Shaping a minibinder against a relaxase domain

The binder covers a largely helical surface, rich in alanine and leucine and dotted with polar residues, on a relaxase/mobilization nuclease domain-containing protein from Xanthomonadales. All structures and binding effects here are computed, not measured.

Target sequence: MIAKRIQNRKGTSSFARLSRYVVDARGQIDPRTWSRTADYILDSIHDGAKVGGVRITNCSADEPAAATLEVLATQALNTRSKSDKTYHLVVSFPAGEKPTMATMHAIEDRLCEAIGLADHQRLSAVHNDTAHLHIHIAINKVHPKTRRNVEPYYDQQRLMEACERLEVEYGLQRTN

Starting binder, 63 residues: QEFSSEALFRILKKQLPGMNKKELKEFFRRLGKASGLPPEEYEEFYEQFMKRLEKEEEEEKEQ

A model of the two together, with the target as the first chain:
Amino acid sequence: MIAKRIQNRKGTSSFARLSRYVVDARGQIDPRTWSRTADYILDSIHDGAKVGGVRITNCSADEPAAATLEVLATQALNTRSKSDKTYHLVVSFPAGEKPTMATMHAIEDRLCEAIGLADHQRLSAVHNDTAHLHIHIAINKVHPKTRRNVEPYYDQQRLMEACERLEVEYGLQRTN
Amino acid sequence: QEFSSEALFRILKKQLPGMNKKELKEFFRRLGKASGLPPEEYEEFYEQFMKRLEKEEEEEKEQ
């Protein structure tokens, strides 16, 4: 498996846009309490084919739209940081490799731990394209208790090392 | 899945203990900007949230 951080375009990042990428279906928000722009952000489904439901971690909410708002509220409590507050992690498996959902959830948890974001709010989903299974993970870098915007230094190296260990541990194909 | 305005109120209220009116208004301004909303839309949402909050406080006094 290969785990990579997806870099946002300079000066633009939105957990709402990223979370819609992670989910196949729009969460419904009462239009009278949100603007049409918020509905637009939540309406679009990107090109992925989703397998299973959205996994919500470290949130009080149990629905994707509600969890997205919860994350946005947590991010808004951090007024000190000008840096991007969202981390987009993608885990790609080799063609034909299909770990169980339980194995993929365990891999997700271990990779988030490896970059120091285990306690952070996140939304994730397994996507199936034509050749490869992917886990798309939207992570809030703002810690829910300390409200610090955490930058995971050396994340690419930490992810690579964790992937190698997980491949051995779960009997998965070895990749570089 | 359907998401009601009541559930939204409960989630936001949990995030905001101990804020006064000025702090709440500023928080909704930041939340709206993070969501990509223009000022008139997040100001309207703030007002709806405050009306719902005041209604809850009145109901608690009646008990």

Initially, the binder's Phe3 rests on target Ala66. Its first helix sets Leu8 and Leu12 against target Leu69, Ile11 against target Ala61 and Glu70, and Gln15 against target Ala73 and Thr74. Its second helix contributes Phe27, Arg30 and Leu31. Each design makes substitutions in the running best, beginning with this binder.

In what direction, if any, would F27Y with G36S move predicted binding?

Prediction: No direction; it stays about level. The binder's Tyr27 keeps phenylalanine's packing against target Ala73, Ala76 and Leu77 and adds a hydrogen bond to the Ala73 backbone, without evident benefit. Binder position 36 has no lasting contact either way. Neither substitution is kept.

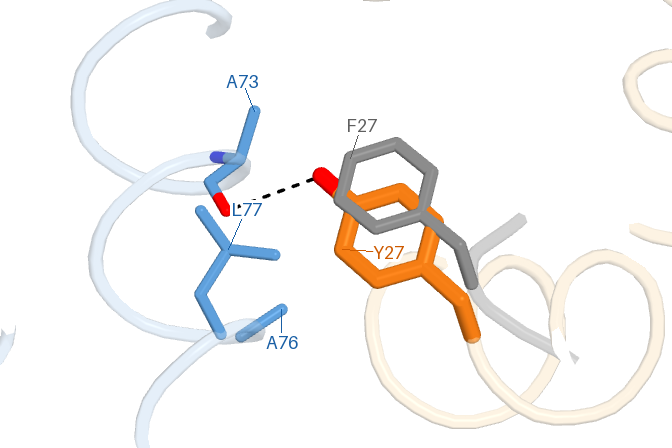
F27Y beside target Ala73, Ala76 and Leu77, with the old side chain gray, the new orange and target residues blue. Dashes in these pictures mark polar contacts in a single prediction; the text goes by what most predictions agree on, which may be fewer bonds.

Is the F3W, L37Q variant expected to bind more tightly than the running best?

Prediction: No, about as tightly. Binder residue 3 trades packing on target Ala66 for a brush with Leu69, while binder residue 37 loses faint contact with target Trp34 and Ser35. The old contacts seem dispensable, but the running best stands.

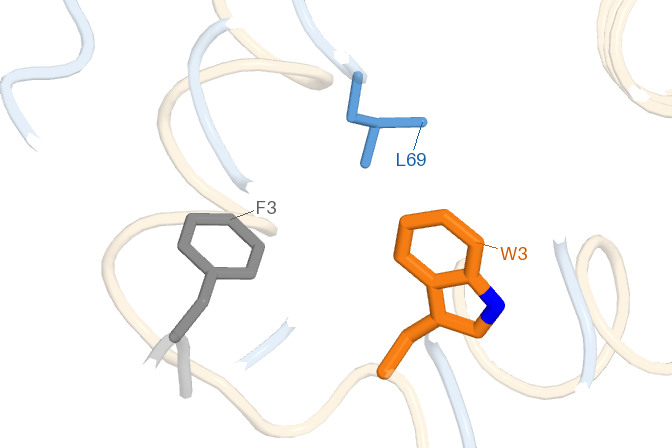
F3W near target Leu69, with the old binder overlaid on the new pose.

How does the A34L, S35L variant compare with the running best in predicted affinity?

Prediction: It outperforms the reference. On the binder's second helix, Ala34 only grazes target Leu72, and Ser35 target Trp34 and Leu72. In a shifted pose, Leu34 packs against target Leu72, Gln75 and Ala76, and Leu35 against target Leu69 and Leu72. The longer nonpolar side chains probably bury surface that the short ones leave open. Both carry forward.

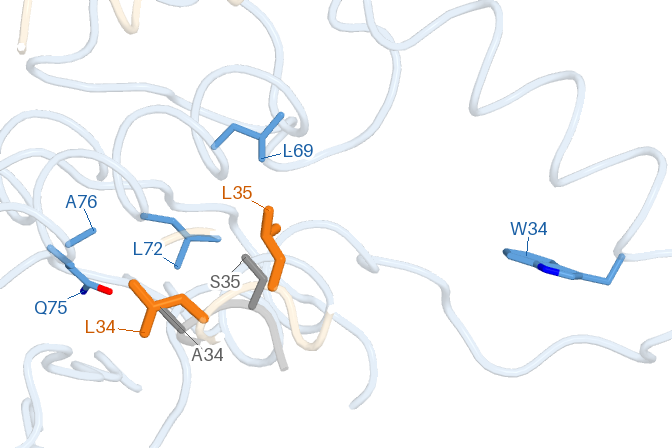
A34L and S35L with target Trp34, Leu69, Leu72, Gln75 and Ala76.

Is F3L with L34F a gain or a loss for modelled binding?

Prediction: Seemingly a large loss. Beforehand, binder Phe3 meets target Ala66, and binder Leu34 meets target Leu72, Gln75 and Ala76. The variant has no reliable pose, so its contacts are unknown. A rigid ring may fit position 34 poorly, though either substitution could be responsible. Both are dropped.

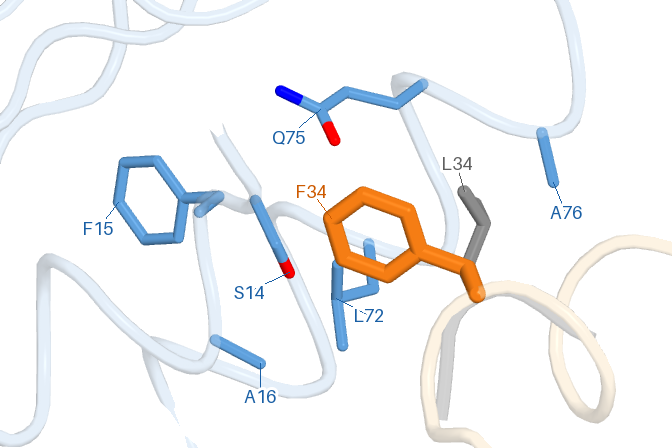
L34F on the earlier pose, near target Leu72, Gln75 and Ala76.

Does the F3L, L34V variant outperform the running best at predicted binding?

Prediction: No, it underperforms. The same contacts are at stake, and the binder's placement is again uncertain. Valine is shorter than leucine and less favorable in helices, but the recurring F3L prevents blaming it alone. With F3L shared, valine does appear less damaging than phenylalanine at position 34. Nothing carries forward.

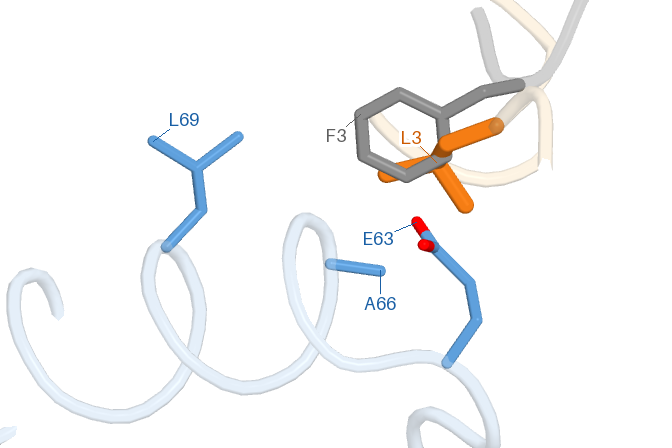
F3L on the earlier pose, near target Glu63, Ala66 and Leu69.

Is the effect of F3H, Q15H and E54P on computed affinity positive, negative, or null?

Prediction: Negative. The running best has Phe3 against target Ala66 and Gln15 hydrogen-bonded to target Thr74. Its Glu54 makes no lasting contact, but proline could disrupt the third helix there. Without a trustworthy pose the cause stays open, and the design is set aside.

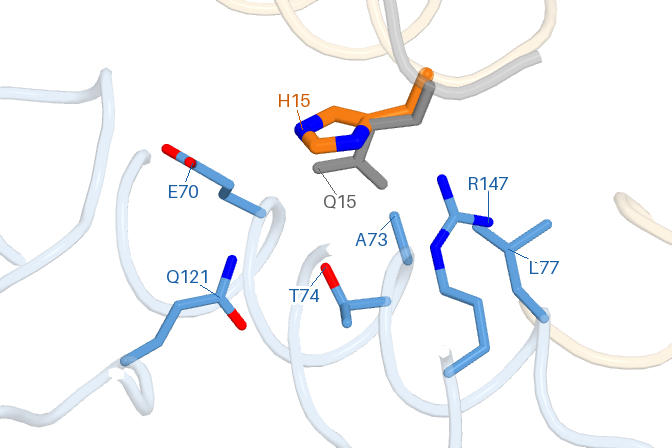
Q15H on the earlier pose, near target Glu70, Ala73, Thr74 and Leu77.

Which way, if any, would F3I, L16H and R30F move predicted binding?

Prediction: Sharply downward. Binder Arg30 hydrogen-bonds to the backbone of target Ala76 and leans on Thr79; a phenylalanine side chain cannot make that bond. The design also alters binder Phe3, on target Ala66, and binder Leu16, which skims target Leu77. No dependable pose emerges to explain the loss, and none is kept.

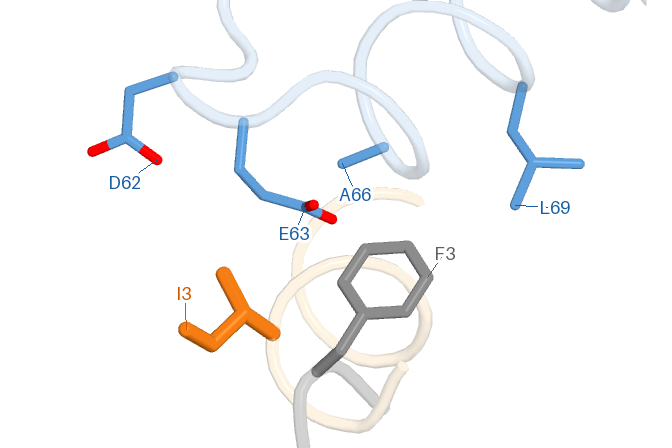
F3I on the earlier pose, near target Asp62, Glu63, Ala66 and Leu69.

Is the F27L, L34V variant predicted to bind more tightly than the running best?

Prediction: No, far less tightly. Binder Phe27 and Leu34 cover adjoining patches that meet at target Ala76. Shrinking both plausibly loosens the second helix's fit, although the variant cannot be placed with confidence. Both residues stay as they are.

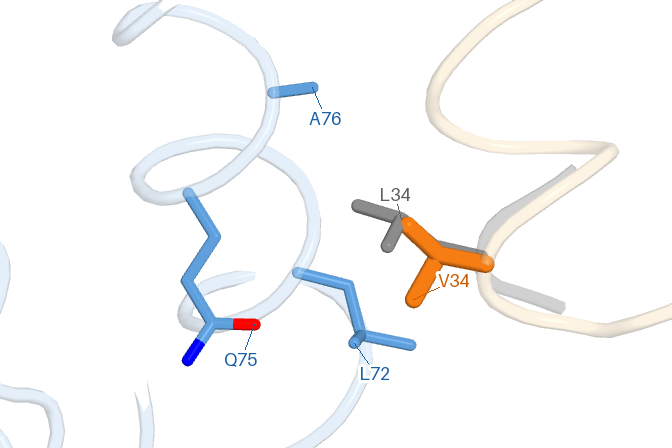
L34V on the earlier pose, near target Leu72, Gln75 and Ala76.

How does the L8G, Q15F variant compare with the running best in expected affinity?

Prediction: It far outperforms the reference. Binder position 15 exchanges a hydrogen bond to target Thr74 for packing across Ala73, Thr74 and Leu77, whose methyl groups plausibly suit a broad ring. Binder Gly8 retains only a trace of leucine's contact with target Leu69, and binder Leu35 loses its packing there as the pose shifts. Removing bulk at position 8 may let the ring settle, so the credit cannot be divided. Both carry forward.

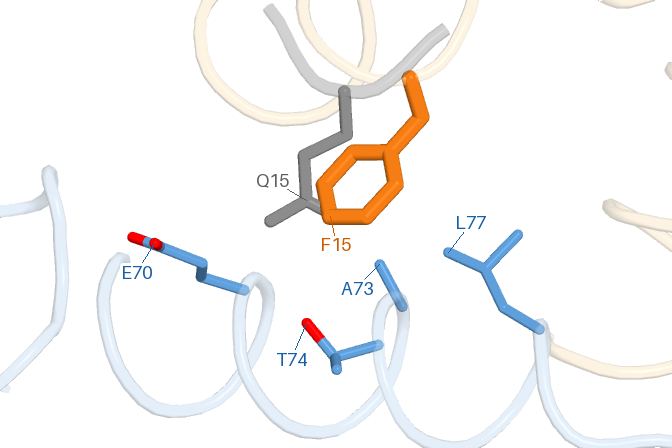
Q15F with target Glu70, Ala73, Thr74 and Leu77, the old binder overlaid on the new pose.

Would you call L34F with E44L a gain or a loss for predicted binding?

Prediction: Seemingly a heavy loss. Binder Glu44 has no regular target partner, whereas binder Leu34 fits against target Leu72, Gln75 and Ala76. The new contacts are unresolved, but another steep fall with Phe34, under a different companion substitution, suggests that the ring is too bulky here. Both are discarded.

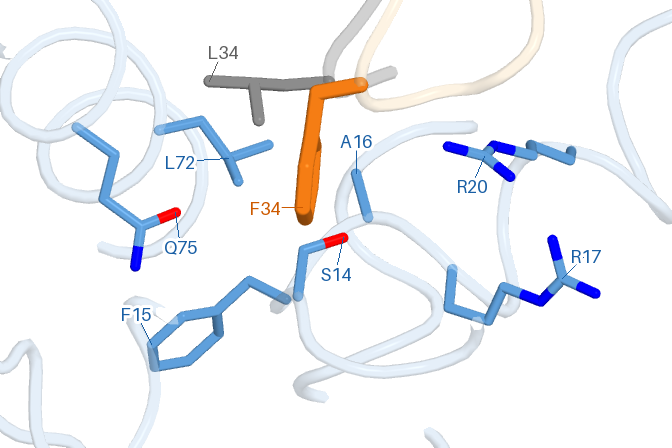
L34F on the earlier pose, near target Ala16, Arg20, Leu72 and Gln75.

Does the F15L, E41Q variant outperform the running best at modelled binding?

Prediction: No, it underperforms. Binder Leu15 merely skims target Ala73, Thr74 and Leu77, where phenylalanine packs. The pose moves, costing binder Leu31 its packing on target Leu69 and binder Leu34 its packing on target Leu72. E41Q removes only a faint contact with target Asp24, so the missing ring is the likelier cause. Neither is kept.

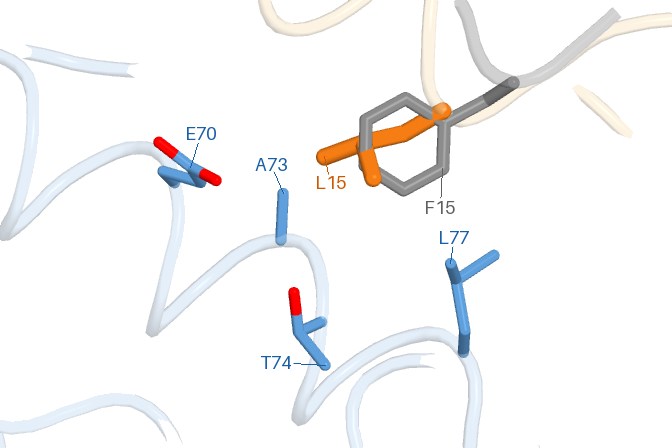
F15L with target Glu70, Ala73, Thr74 and Leu77.

Is the effect of F3H with I11V on predicted affinity positive, negative, or null?

Prediction: Positive. Binder Phe3, by now against target Glu63 and Ala65, becomes a histidine with no lasting contact. Binder residue 11 moves from target Ala61 and Glu70 to Ala66, Leu69 and Glu70, and binder Leu35 regains target Leu69. The smaller valine may seat the helices more snugly, though it is not tested alone. Both carry forward.

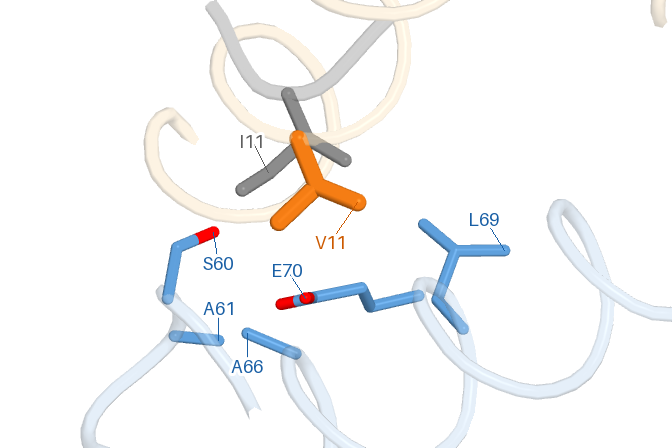
I11V with target Ser60, Ala61, Ala66, Leu69 and Glu70.

In what direction, if any, would N20S with E59R move computed binding?

Prediction: No direction; it roughly stays put. Binder positions 20, in a loop, and 59, in the third helix, have no sustained target contact before or after, which probably explains the indifference despite a shifted pose. The running best stands.

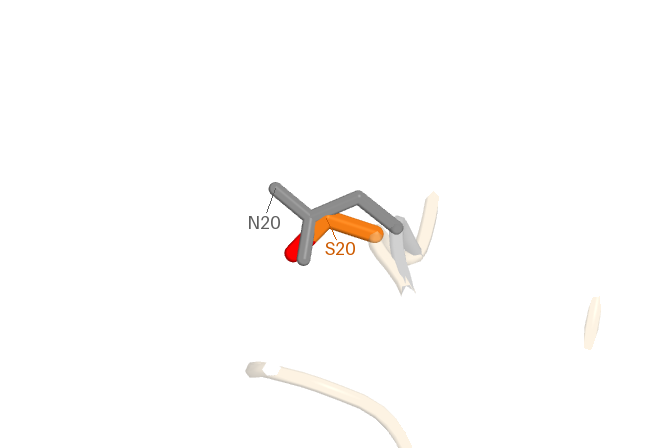
N20S, with the old binder overlaid on the new pose and no target residue close enough to draw.

Is the V11I, F15L variant expected to bind more tightly than the running best?

Prediction: No, much less tightly. Binder Ile11 picks up target Ala61 but leaves Leu69, and binder Leu15 again only brushes the ring's patch. The binder also loses Lys14's hydrogen bond to target Ser60 and Leu35's packing on target Leu69. More bulk at 11 and less at 15 seem to unseat it. Both are dropped.

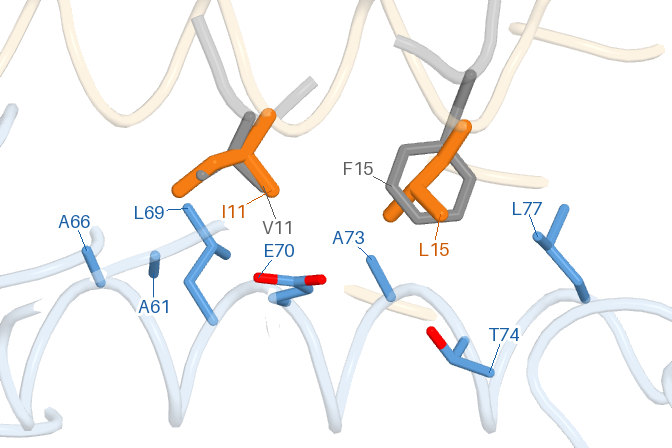
V11I and F15L with target Ala61, Ala66, Leu69, Glu70, Ala73, Thr74 and Leu77.

How does the S4L, A7K, L37M variant compare with the running best in modelled affinity?

Prediction: It surpasses the reference. Where binder Ala7 hardly reaches target Glu63, Lys7 packs against it and forms a salt bridge. The binder's loop residues Leu4 and Met37 only graze target Asp39 and Thr37, respectively, and its Lys14 loses the hydrogen bond to target Ser60. Pairing opposite charges is the most plausible benefit, though it is not isolated. All three carry forward.

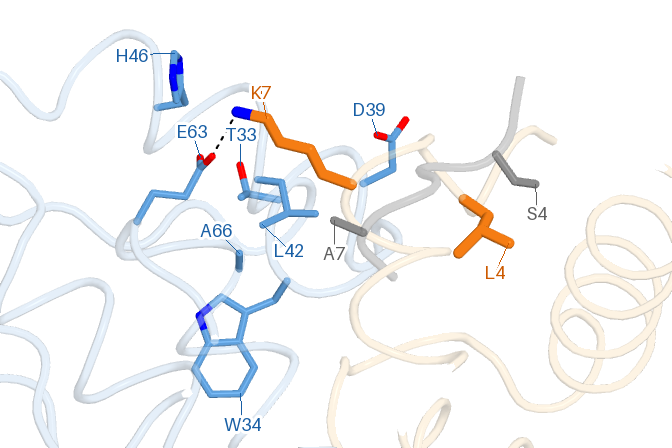
A7K and S4L with target Trp34, Asp39, Leu42, Glu63 and Ala66.

Is K25R with E47Q a gain or a loss for predicted binding?

Prediction: Seemingly neither; a wash. These mild changes in the binder's second and third helices involve no persistent target contact, old or new, so they presumably have little to act on. Neither is kept.

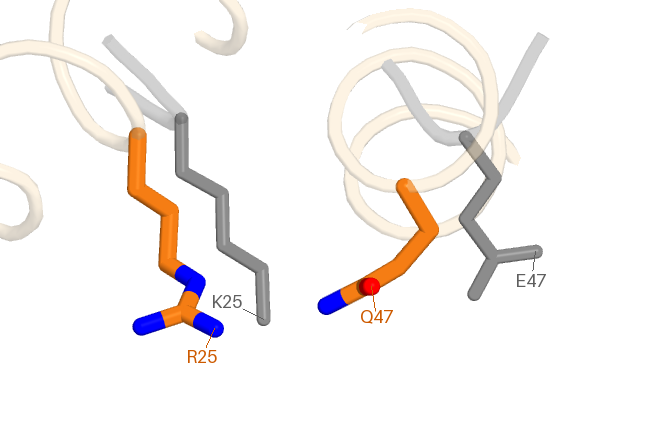
K25R and E47Q, with no target residue close enough to draw.

Does the E2Q, F15I, G36L variant outperform the running best at computed binding?

Prediction: No, it underperforms badly. Binder loop residues Glu2 and Gly36 lack steady partners, while binder Phe15 spans target Glu70, Ala73, Thr74 and Leu77. Isoleucine probably cannot cover that patch, although replacing glycine could also strain its loop. The pose is too uncertain to tell, and all three are discarded.

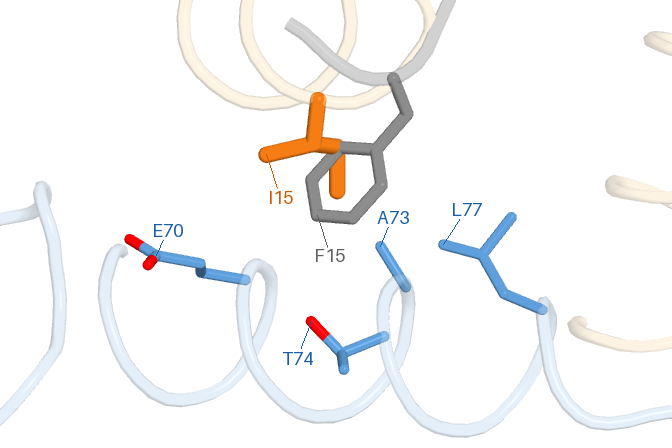
F15I on the earlier pose, near target Glu70, Ala73, Thr74 and Leu77.

Is the effect of E2W, S5Q and F15L on expected affinity positive, negative, or null?

Prediction: Negative. The binder shifts: its previously unengaged position 2 now meets target Arg20, Val23 and Asp24, and its position 5 leaves the fringe of target Asp39 and Leu42 for Val22. Binder Glu41 even gains a salt bridge with target Arg20. Yet binder Leu15 packs only against target Glu70, and the new contacts apparently fail to make up for the ring. The design is set aside.

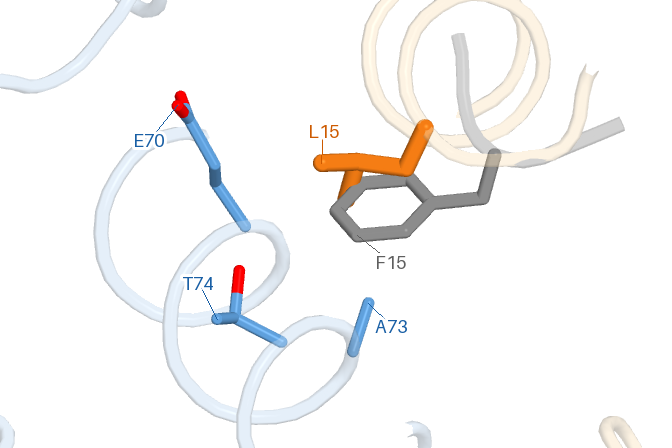
F15L with target Glu70, Ala73 and Thr74, the old binder overlaid on the new pose.

Which way, if any, would K14P with E43K move predicted binding?

Prediction: Neither way, to speak of. Binder position 14 loses its light touch on target Ser60, binder position 43 remains unengaged, and binder Lys7 stops packing against target Glu63. Proline often disturbs helices, and the contacts do not explain its tolerance here. Neither substitution is kept.

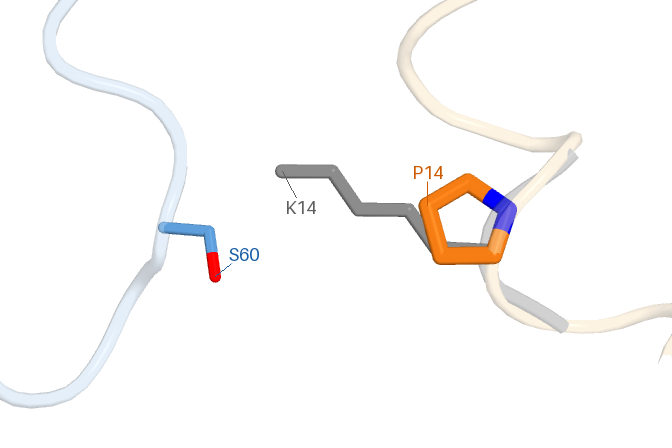
K14P near target Ser60.

The best design overall carries F3H, S4L, A7K, L8G, I11V, Q15F, A34L, S35L and L37M. It has a confidently modelled interface and is predicted to bind far better than the starting binder.

Final sequence: QEHLSEKGFRVLKKFLPGMNKKELKEFFRRLGKLLGMPPEEYEEFYEQFMKRLEKEEEEEKEQ

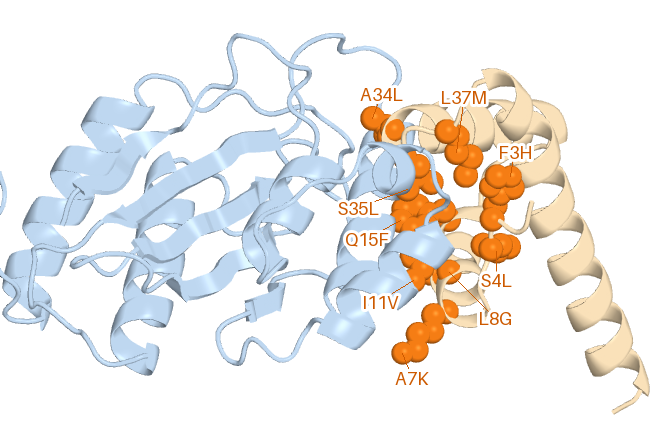
The whole final complex, with the target pale blue, the binder pale orange and side chains that differ from the start as orange spheres.

The predictions favor a binder that lays two helices, with mostly nonpolar faces, along the target from Ala66 to Leu77. On the binder's first helix, they favor an aromatic Phe15 over target Glu70, Ala73, Thr74 and Leu77, a compact Val11 over target Ala66, Leu69 and Glu70, and Leu12 on target Leu69. A positive Lys7 facing target Glu63 and a minimal Gly8 both accompany predicted gains, though neither is tested alone.

On the binder's second helix, the favored arrangement has Leu31 and Leu35 on target Leu69 and Leu72, Leu34 on target Leu72, Gln75 and Ala76, and Phe27 on target Ala73, Ala76 and Leu77. Binder Arg30 adds a hydrogen bond to the target's Ala76 backbone.

The predictions disfavor designs with leucine or isoleucine in place of the binder's Phe15, or phenylalanine or valine in place of its Leu34. More tentatively, they argue against shrinking its Phe27 or replacing its Arg30. They offer little reward for changes away from the interface, and favor preserving the central packing over trading it for new contacts elsewhere.